# Side-chain changes in a nanobody against a bacterial plasmid stabilization protein

The target was a bacterial plasmid stabilization protein with the sequence: MTHVRFAPEVPDELAEAVLWYEARRQGLGSEFLDEVQATLPLIGRHPRSFPRLQDVDATLEIRRALLARFPYALVFLVREDEARVLAVAHAKRRPGYWLSRVRR

The starting nanobody, numbered sequentially along its chain, was: QVQLVESGGGMVQPGGSLRLSCAASGFTSSSNVSAWVRRAPGKGPEWVSTILSSSDRTYYADSVKGRFTISRDNAKNTLYLQMNSLKPEDTALYYCARGSLLAILNELRRGDYWGQGTQVTVSS

Here is the predicted structure of the unmutated complex.
Amino acid sequence: MTHVRFAPEVPDELAEAVLWYEARRQGLGSEFLDEVQATLPLIGRHPRSFPRLQDVDATLEIRRALLARFPYALVFLVREDEARVLAVAHAKRRPGYWLSRVRR
Amino acid sequence: QVQLVESGGGMVQPGGSLRLSCAASGFTSSSNVSAWVRRAPGKGPEWVSTILSSSDRTYYADSVKGRFTISRDNAKNTLYLQMNSLKPEDTALYYCARGSLLAILNELRRGDYWGQGTQVTVSS
């Protein structure tokens, strides 16, 4: 099983997304967080079952797990013993804005 | 362990203002978020506002946006909620919380008891 961890920016990025939904309707942020938490173990067990991003440096194995109910993806870097979540990325964010997080 | 003590509640007329305080005692937390939560009579707890620990970004439930302001004083280890233009619907027991967002939202969902709180009553 691959160990899953967050890049340093991700906890706040996740909090911002959750709170945006909670502000709209009480409980909606909890639903968003539930989907993230259900996806993380799948990334850990089967990181390579998720599509690989093609528009990045070929030496970087970066993959994307789409959430089912929300227009967000978990973007993660796959390494030997680790999957590092680089971003909780809204579909409308500029692709690759999280690339600086690879080196952390 | 950190202990959180809310204060500043009271009775005010509609349109009035109150400022709530939340003093932390014990060790300084490096928690992800600080939040205000409220429980109206006969209702489950409702998230009100959050300020992120690593930035000065603030978030509000739509029902209070524009009327409430969350802030903190790190030197005093104190969280504040300035409440303006108060409405009868704001009547509730108000609690502060610190920790991970997951823990706070899970406690909201369970309806768990959050301690003493500070009562805000808005009536004519």

All structures and effects on binding described here were computed by a predictive model, and none was measured.

## CDR3 and CDR2 along the target helices

The first variant carried L105→F in CDR3 and was predicted to bind the target far more avidly than the starting design. The leucine had only grazed target residues V18, E22, G29, S30 and L33, whereas the phenylalanine settled against V18, L19, E22, S30 and L33. The larger, flat ring probably filled a partly hydrophobic space between the helices that leucine had left underoccupied. This variant became the best design so far.

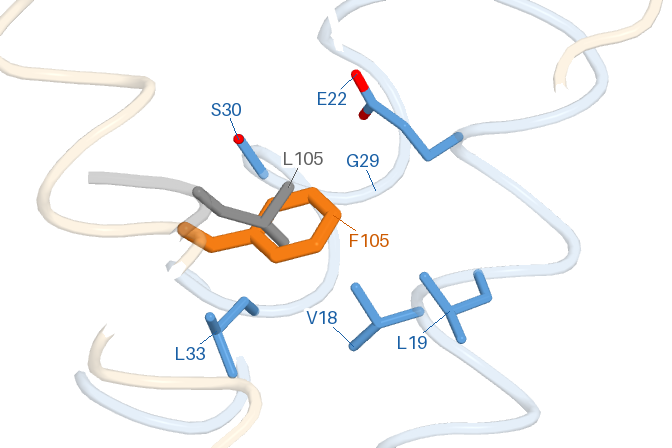
Binder change L105→F, with the old side chain in gray, the new one in orange and target residues V18, L19, E22, G29, S30 and L33 in blue. Here and below, any dashes link polar atoms that lie close in one sampled model; the text follows the consensus of the predictions, so the two can differ.

Combining T50→P in CDR2 with R109→S in CDR3 gave a predicted loss of affinity, and the pair was dropped. Proline still lay against target L19, but serine replaced neither the arginine's salt bridge to target D34 nor its hydrogen bond to Q37. Elsewhere the binder gained contacts with target W20 and Q26, while losing those with A23 and the salt bridge to E16. Either the missing charge or proline's constraint on the backbone could have been responsible.

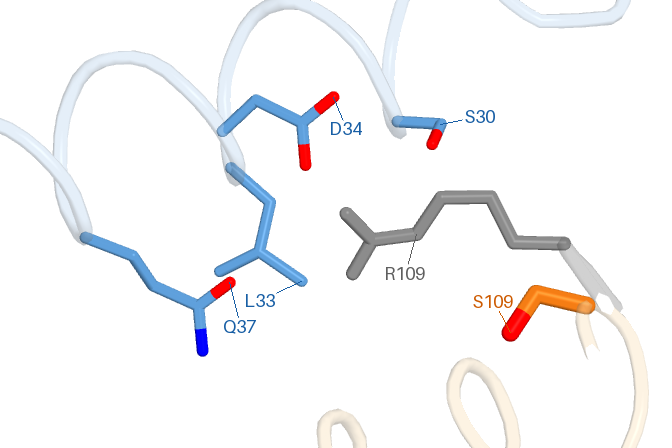
Binder change R109→S beside target S30, L33, D34 and Q37.

With R57→Q in CDR2 and L102→F in CDR3, modelled binding was essentially unchanged, and neither change was kept. Glutamine gave up the salt bridge to target E16. Phenylalanine retained the leucine's contacts with target L33 and Q37 and also reached F6, L14, V36 and L40. The wider hydrophobic contact may have offset the lost charge pair, or both may have mattered little.

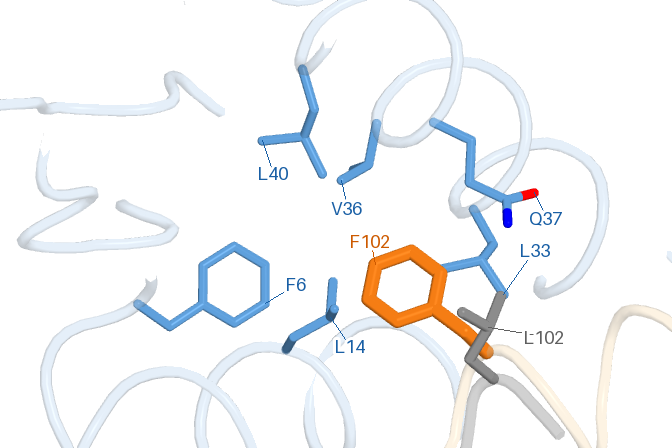
Binder change L102→F with target F6, L14, L33, V36, Q37 and L40.

The binder with R109→Y in CDR3 was expected to bind less avidly than the best design so far. Instead of engaging target D34 and Q37, the tyrosine lay against E22, Q26, G27 and S30, hydrogen-bonding to E22 and the backbone of G27. Binder R110 took over the salt bridge to target D34, and binder F105 reached target G29. These additions apparently did not make up for a long, positive side chain at position 109, and arginine was retained.

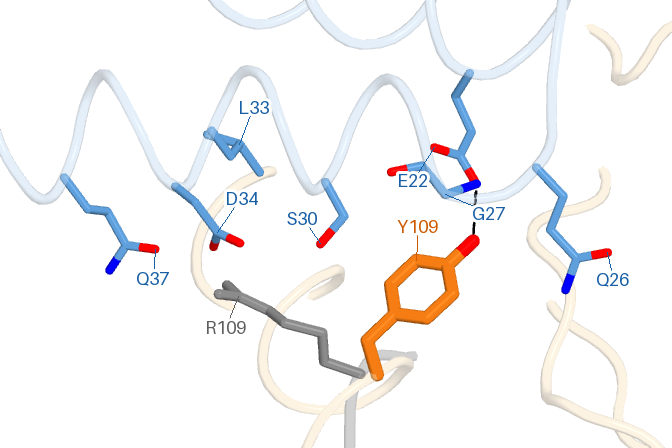
Binder change R109→Y among target E22, Q26, G27, S30, L33, D34 and Q37.

Pairing N32→V in CDR1 with F105→E in CDR3 produced a large predicted loss of affinity, and the variant was discarded. Previously, the asparagine had hydrogen-bonded to target D12 and the backbone of P11, and the phenylalanine had rested between the helices. The new binder could not be placed reliably on the target, so its contacts offered no explanation. A carboxylate would plausibly be unwelcome among hydrophobic residues and near target E22, but the two changes were not separated.

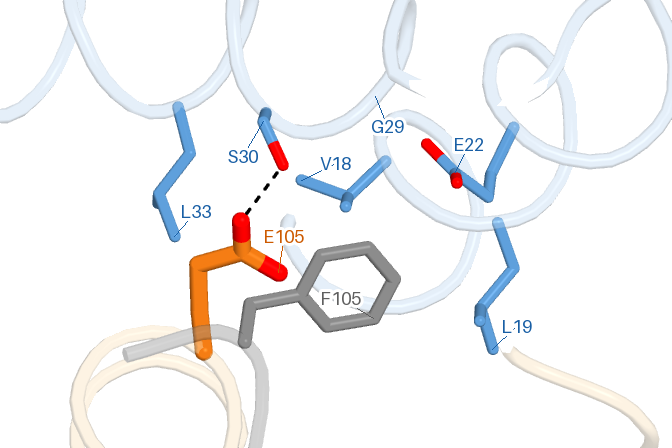
Binder change F105→E with target V18, L19, E22, G29, S30 and L33.

## The acidic patch at target D12 and E16, and the neighbouring CDR3 site

In terms of predicted binding, the CDR2 variant R57→K was about level with the best design so far and was not adopted. The arginine had formed a salt bridge with target E16, which the lysine only brushed. Although the positive charge was conserved, the result suggested that this close pairing was not essential.

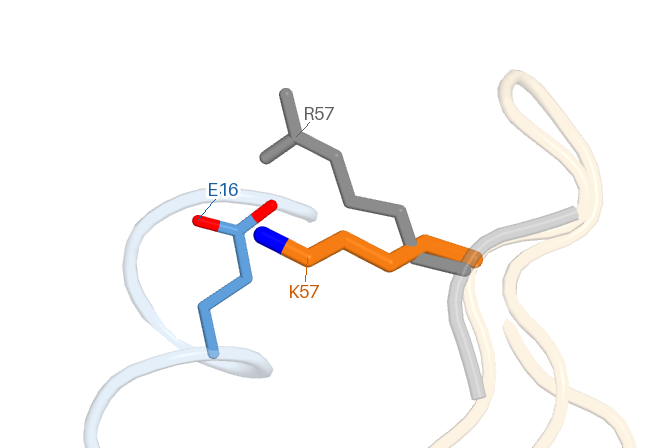
Binder change R57→K opposite target E16.

A binder carrying N32→Y in CDR1 and L52→V in CDR2 was predicted to bind less avidly, and both changes were set aside. The tyrosine lost the asparagine's hydrogen bonds to target P11 and D12, and the shorter valine lost the leucine's contact with target E16. The hydrogen bond from binder S54 to target D12 also disappeared, as did the contact of binder L102 with target Q37. Neither new side chain engaged the target consistently, so either could have contributed.

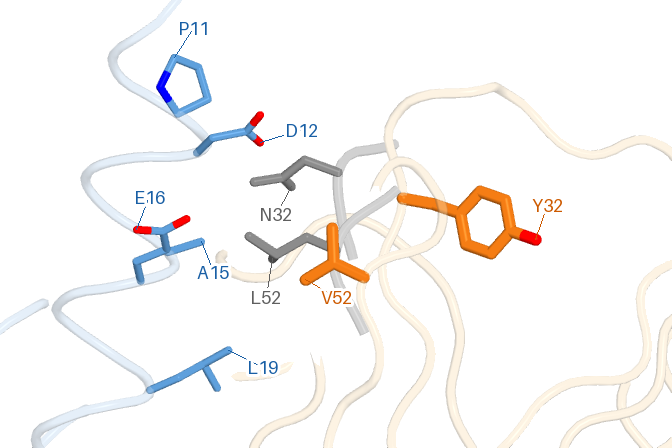
Binder changes N32→Y and L52→V with target P11, D12, A15, E16 and L19.

The CDR3 change F105→Y led to a predicted loss of affinity, so phenylalanine stayed. The tyrosine remained against target S30 and L33 but left V18, L19 and E22, instead meeting Q37 and hydrogen-bonding to D34. Binder L101 lost its contact with target L19, and binder D62 its backbone hydrogen bond to target A23. A hydroxyl group needs a polar partner, and satisfying it probably came at the expense of hydrophobic packing, notably around target L19.

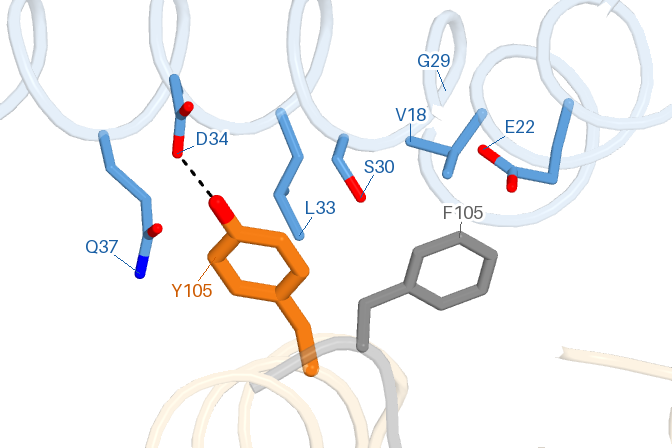
Binder change F105→Y among target V18, E22, G29, S30, L33, D34 and Q37.

Modelled binding was impaired by S54→Y in CDR2, which was not carried forward. The serine had hydrogen-bonded to target D12, whereas the tyrosine made only glancing contact with it. Both residues carry a hydroxyl, but the bulky ring was probably a poor fit at a position so close to the target aspartate.

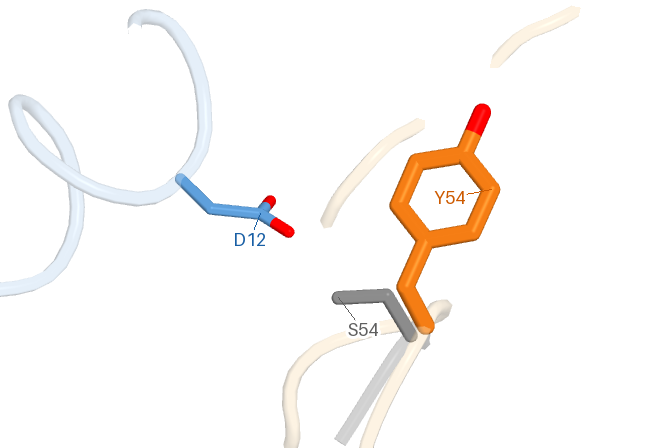
Binder change S54→Y next to target D12.

The binder with N106→Q in CDR3 was expected to bind about as avidly as the best design so far, which remained in place. Both amides merely skimmed target Q37. The extra methylene group created no firmer contact, consistent with a position at the margin of the interface.

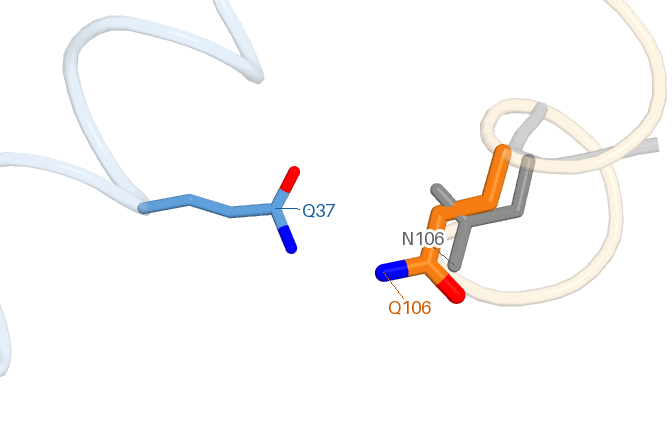
Binder change N106→Q near target Q37.

The change Y59→R in CDR2 brought a predicted loss of affinity and was rejected. The tyrosine had lain across target E16 and L19, and the arginine kept contact with L19 while forming a salt bridge with E16. An aromatic face seemed to suit this helical surface better than a flexible, charged chain. Binder R57 already paired with target E16 in the parent design, so a further positive charge may have offered little in return for the cost of shedding water.

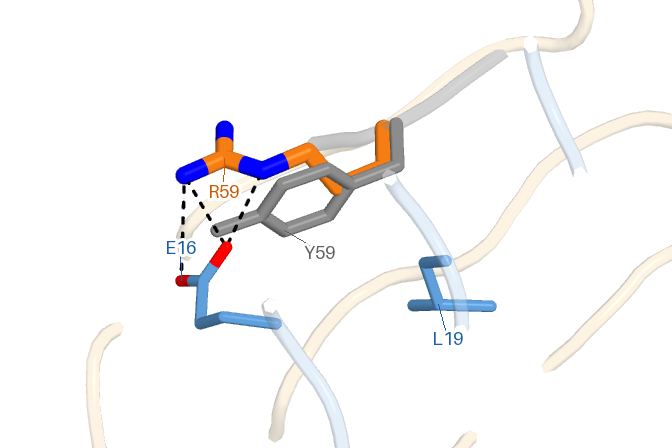
Binder change Y59→R with target E16 and L19.

Computed binding was weakened by L52→Y in CDR2, and leucine was kept. It had rested against target E16, which the tyrosine hardly reached. Binder S54 lost its hydrogen bond to target D12, and the effects extended into CDR3, where L101 left target V18 and L102 exchanged target Q37 for L14 and A15. These scattered shifts suggested that the larger ring altered how the nanobody sat on the helix.

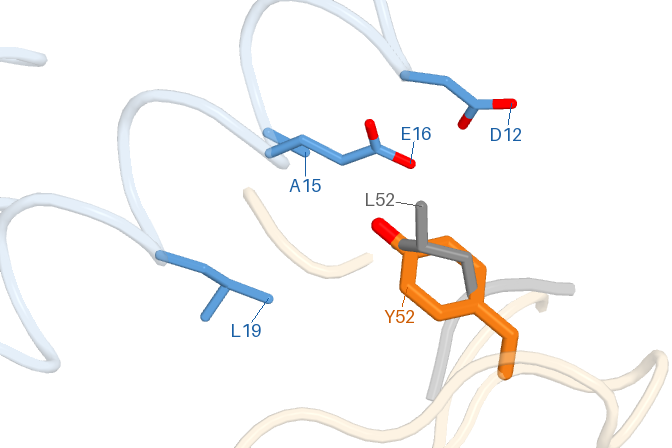
Binder change L52→Y beside target D12, A15, E16 and L19.

## The surface around target L19 and its polar borders

The binder with Y59→F in CDR2 and L102→T in CDR3 was predicted to bind more avidly, and it became the best design so far. Phenylalanine covered target E16 and L19 as tyrosine had done. Threonine made only light contact with target L14, L33 and Q37, whereas leucine had pressed against L33 and Q37. Removing the tyrosine hydroxyl may have made the ring easier to bury, but the contacts did not explain the gain, and neither change could be credited alone. Both were carried forward alongside F105.

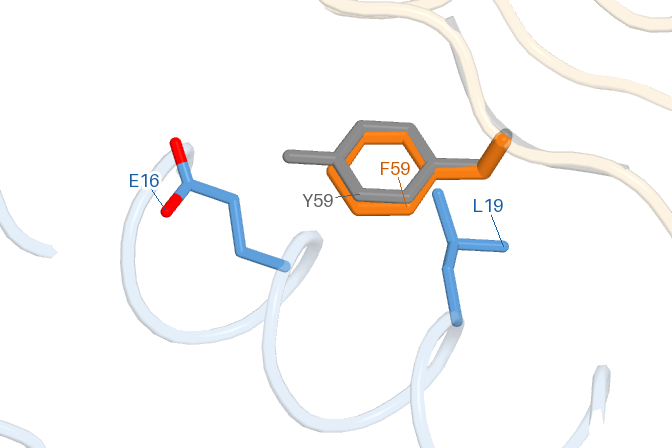
Binder change Y59→F with target E16 and L19.

On this background, S54→T in CDR2 left predicted affinity about the same, and serine was retained. Threonine preserved the hydrogen bond to target D12, as might be expected of another small hydroxyl-bearing residue. Its additional methyl group appeared neither to help nor to interfere.

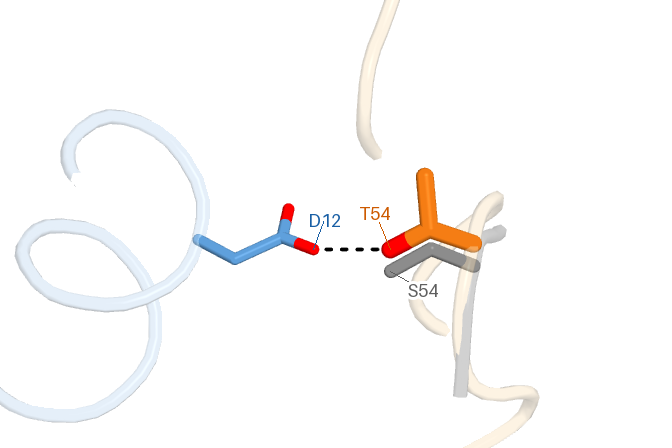
Binder change S54→T next to target D12.

With T102→W and F105→Y together in CDR3, modelled binding was impaired, and neither was kept. Tryptophan replaced the threonine's faint contacts with firmer packing against target L33, Q37 and L40. Tyrosine kept the phenylalanine's contacts with target V18 and E22, added S30 and L33, and hydrogen-bonded to E22, but it lost L19. As with F105→Y alone, binder L101 also lost target L19, and binder D62 its backbone bond to target A23. The recurrence pointed towards the tyrosine, although a cost from tryptophan could not be excluded.

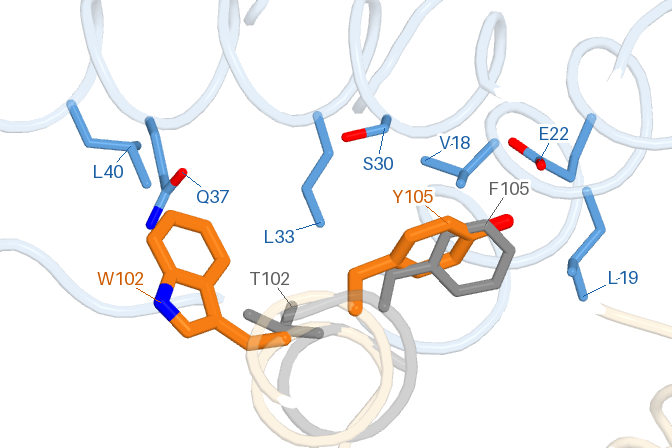
Binder changes F105→Y and T102→W with target V18, L19, E22, S30, L33, Q37 and L40.

The binder with L101→I in CDR3 was expected to bind more avidly than the best design so far, and it took that place. Isoleucine maintained the leucine's contacts with target A15, V18 and L19 and extended them to L14. Because the two residues are isomers, the gain probably came from shape, with branching nearer the backbone giving a closer fit to this nonpolar face of the helix.

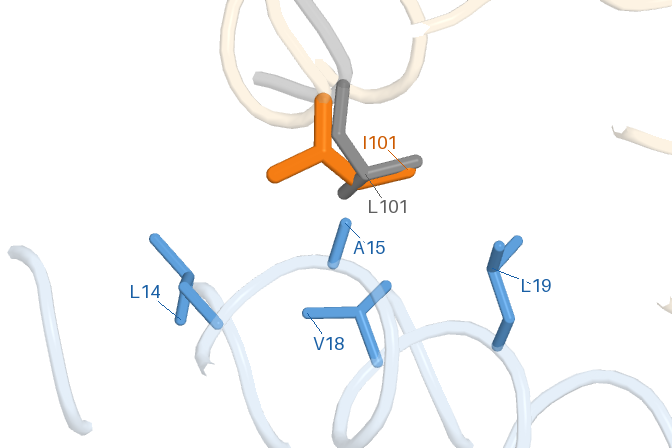
Binder change L101→I with target L14, A15, V18 and L19.

The CDR3 change F105→K resulted in a predicted loss of affinity and was not retained. The phenylalanine had covered target V18, L19, E22 and S30, while the lysine leaned only on L33. In the binder framework, W47 gained a backbone hydrogen bond to target Q26, and D62 lost its bond to target A23. Lysine formed no salt bridge despite the acidic residues nearby, supporting the view that this site favored a nonpolar ring.

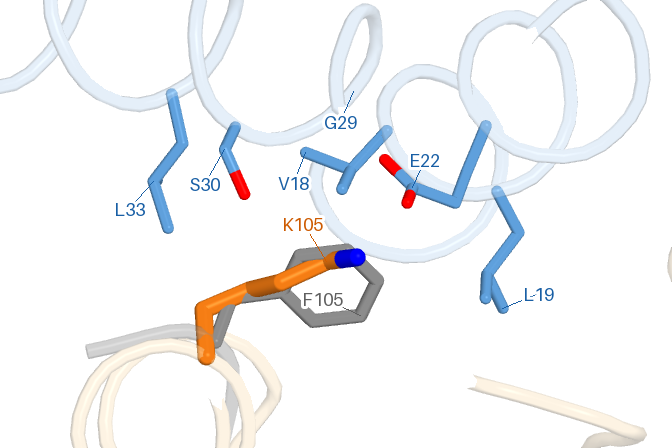
Binder change F105→K among target V18, L19, E22, G29, S30 and L33.

Predicted binding was severely impaired by L52→N in CDR2, and the variant was discarded. The leucine had lain against target D12 and E16, but asparagine made no lasting contact. Binder N32 also lost its packing against target P11 and its hydrogen bonds to P11 and D12. Although it faced acidic residues, leucine seemed to supply the size and nonpolar shape that kept this end of the interface seated.

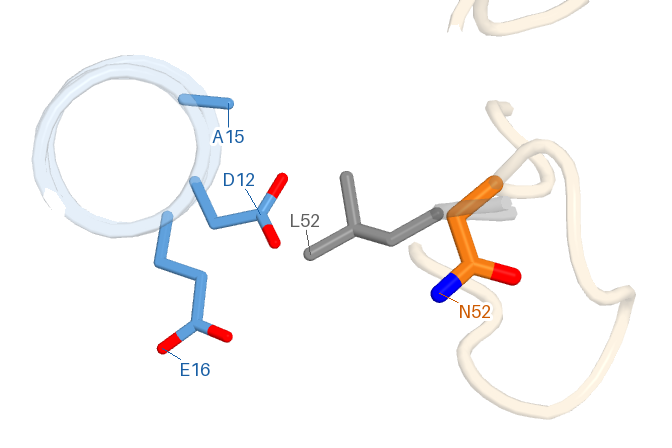
Binder change L52→N beside target D12, A15 and E16.

The binder with S54→N in CDR2 was predicted to bind about as avidly as the best design so far, and serine stayed. The hydrogen bond to target D12 gave way to a marginal contact with no evident penalty. The earlier result with tyrosine was therefore more plausibly due to bulk than to the loss of that bond.

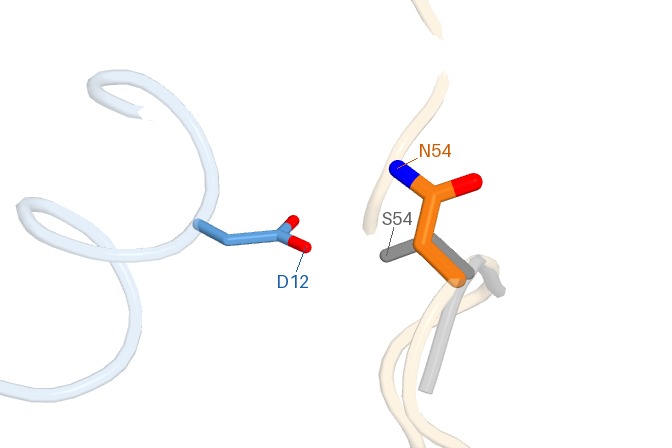
Binder change S54→N next to target D12.

## The interface as a whole

The best design overall combined L105→F, Y59→F, L102→T and L101→I. It was predicted to bind far more strongly than the starting nanobody, and its interface was modelled with confidence.

Its sequence was: QVQLVESGGGMVQPGGSLRLSCAASGFTSSSNVSAWVRRAPGKGPEWVSTILSSSDRTFYADSVKGRFTISRDNAKNTLYLQMNSLKPEDTALYYCARGSITAIFNELRRGDYWGQGTQVTVSS

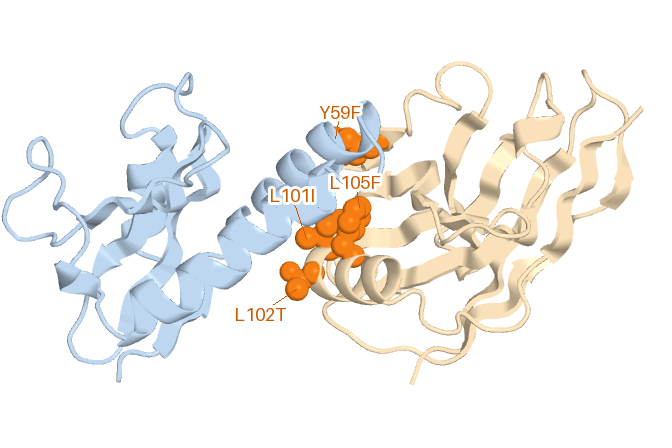
The final complex, with the target in pale blue, the binder in pale orange and the side chains that differ from the start as orange spheres.

The predictions favored a binder that covered the target helix from L14 to E22 with well-fitted nonpolar side chains. The clearest preferences were phenylalanine at binder position 105 and isoleucine at 101, supported by an aromatic ring at 59 and leucine at 52. Around this core, arginine was favored at binder position 109, opposite target D34 and Q37. Binder N32 hydrogen-bonded to target P11 and D12, although it was never changed alone, and the framework contacts of E46, W47 and D62 were not tested directly.

Other binder positions appeared more permissive. Position 54 accepted small polar residues, 57 accepted lysine and 106 accepted glutamine, while extensive packing at 102 seemed unnecessary. The predictions disfavored a charge or hydroxyl at 105, a polar amide or bulky ring at 52, arginine at 59, and tyrosine at 54 or 109. New salt bridges and hydrogen bonds did not improve predicted binding when they came at the expense of aromatic packing over target L19.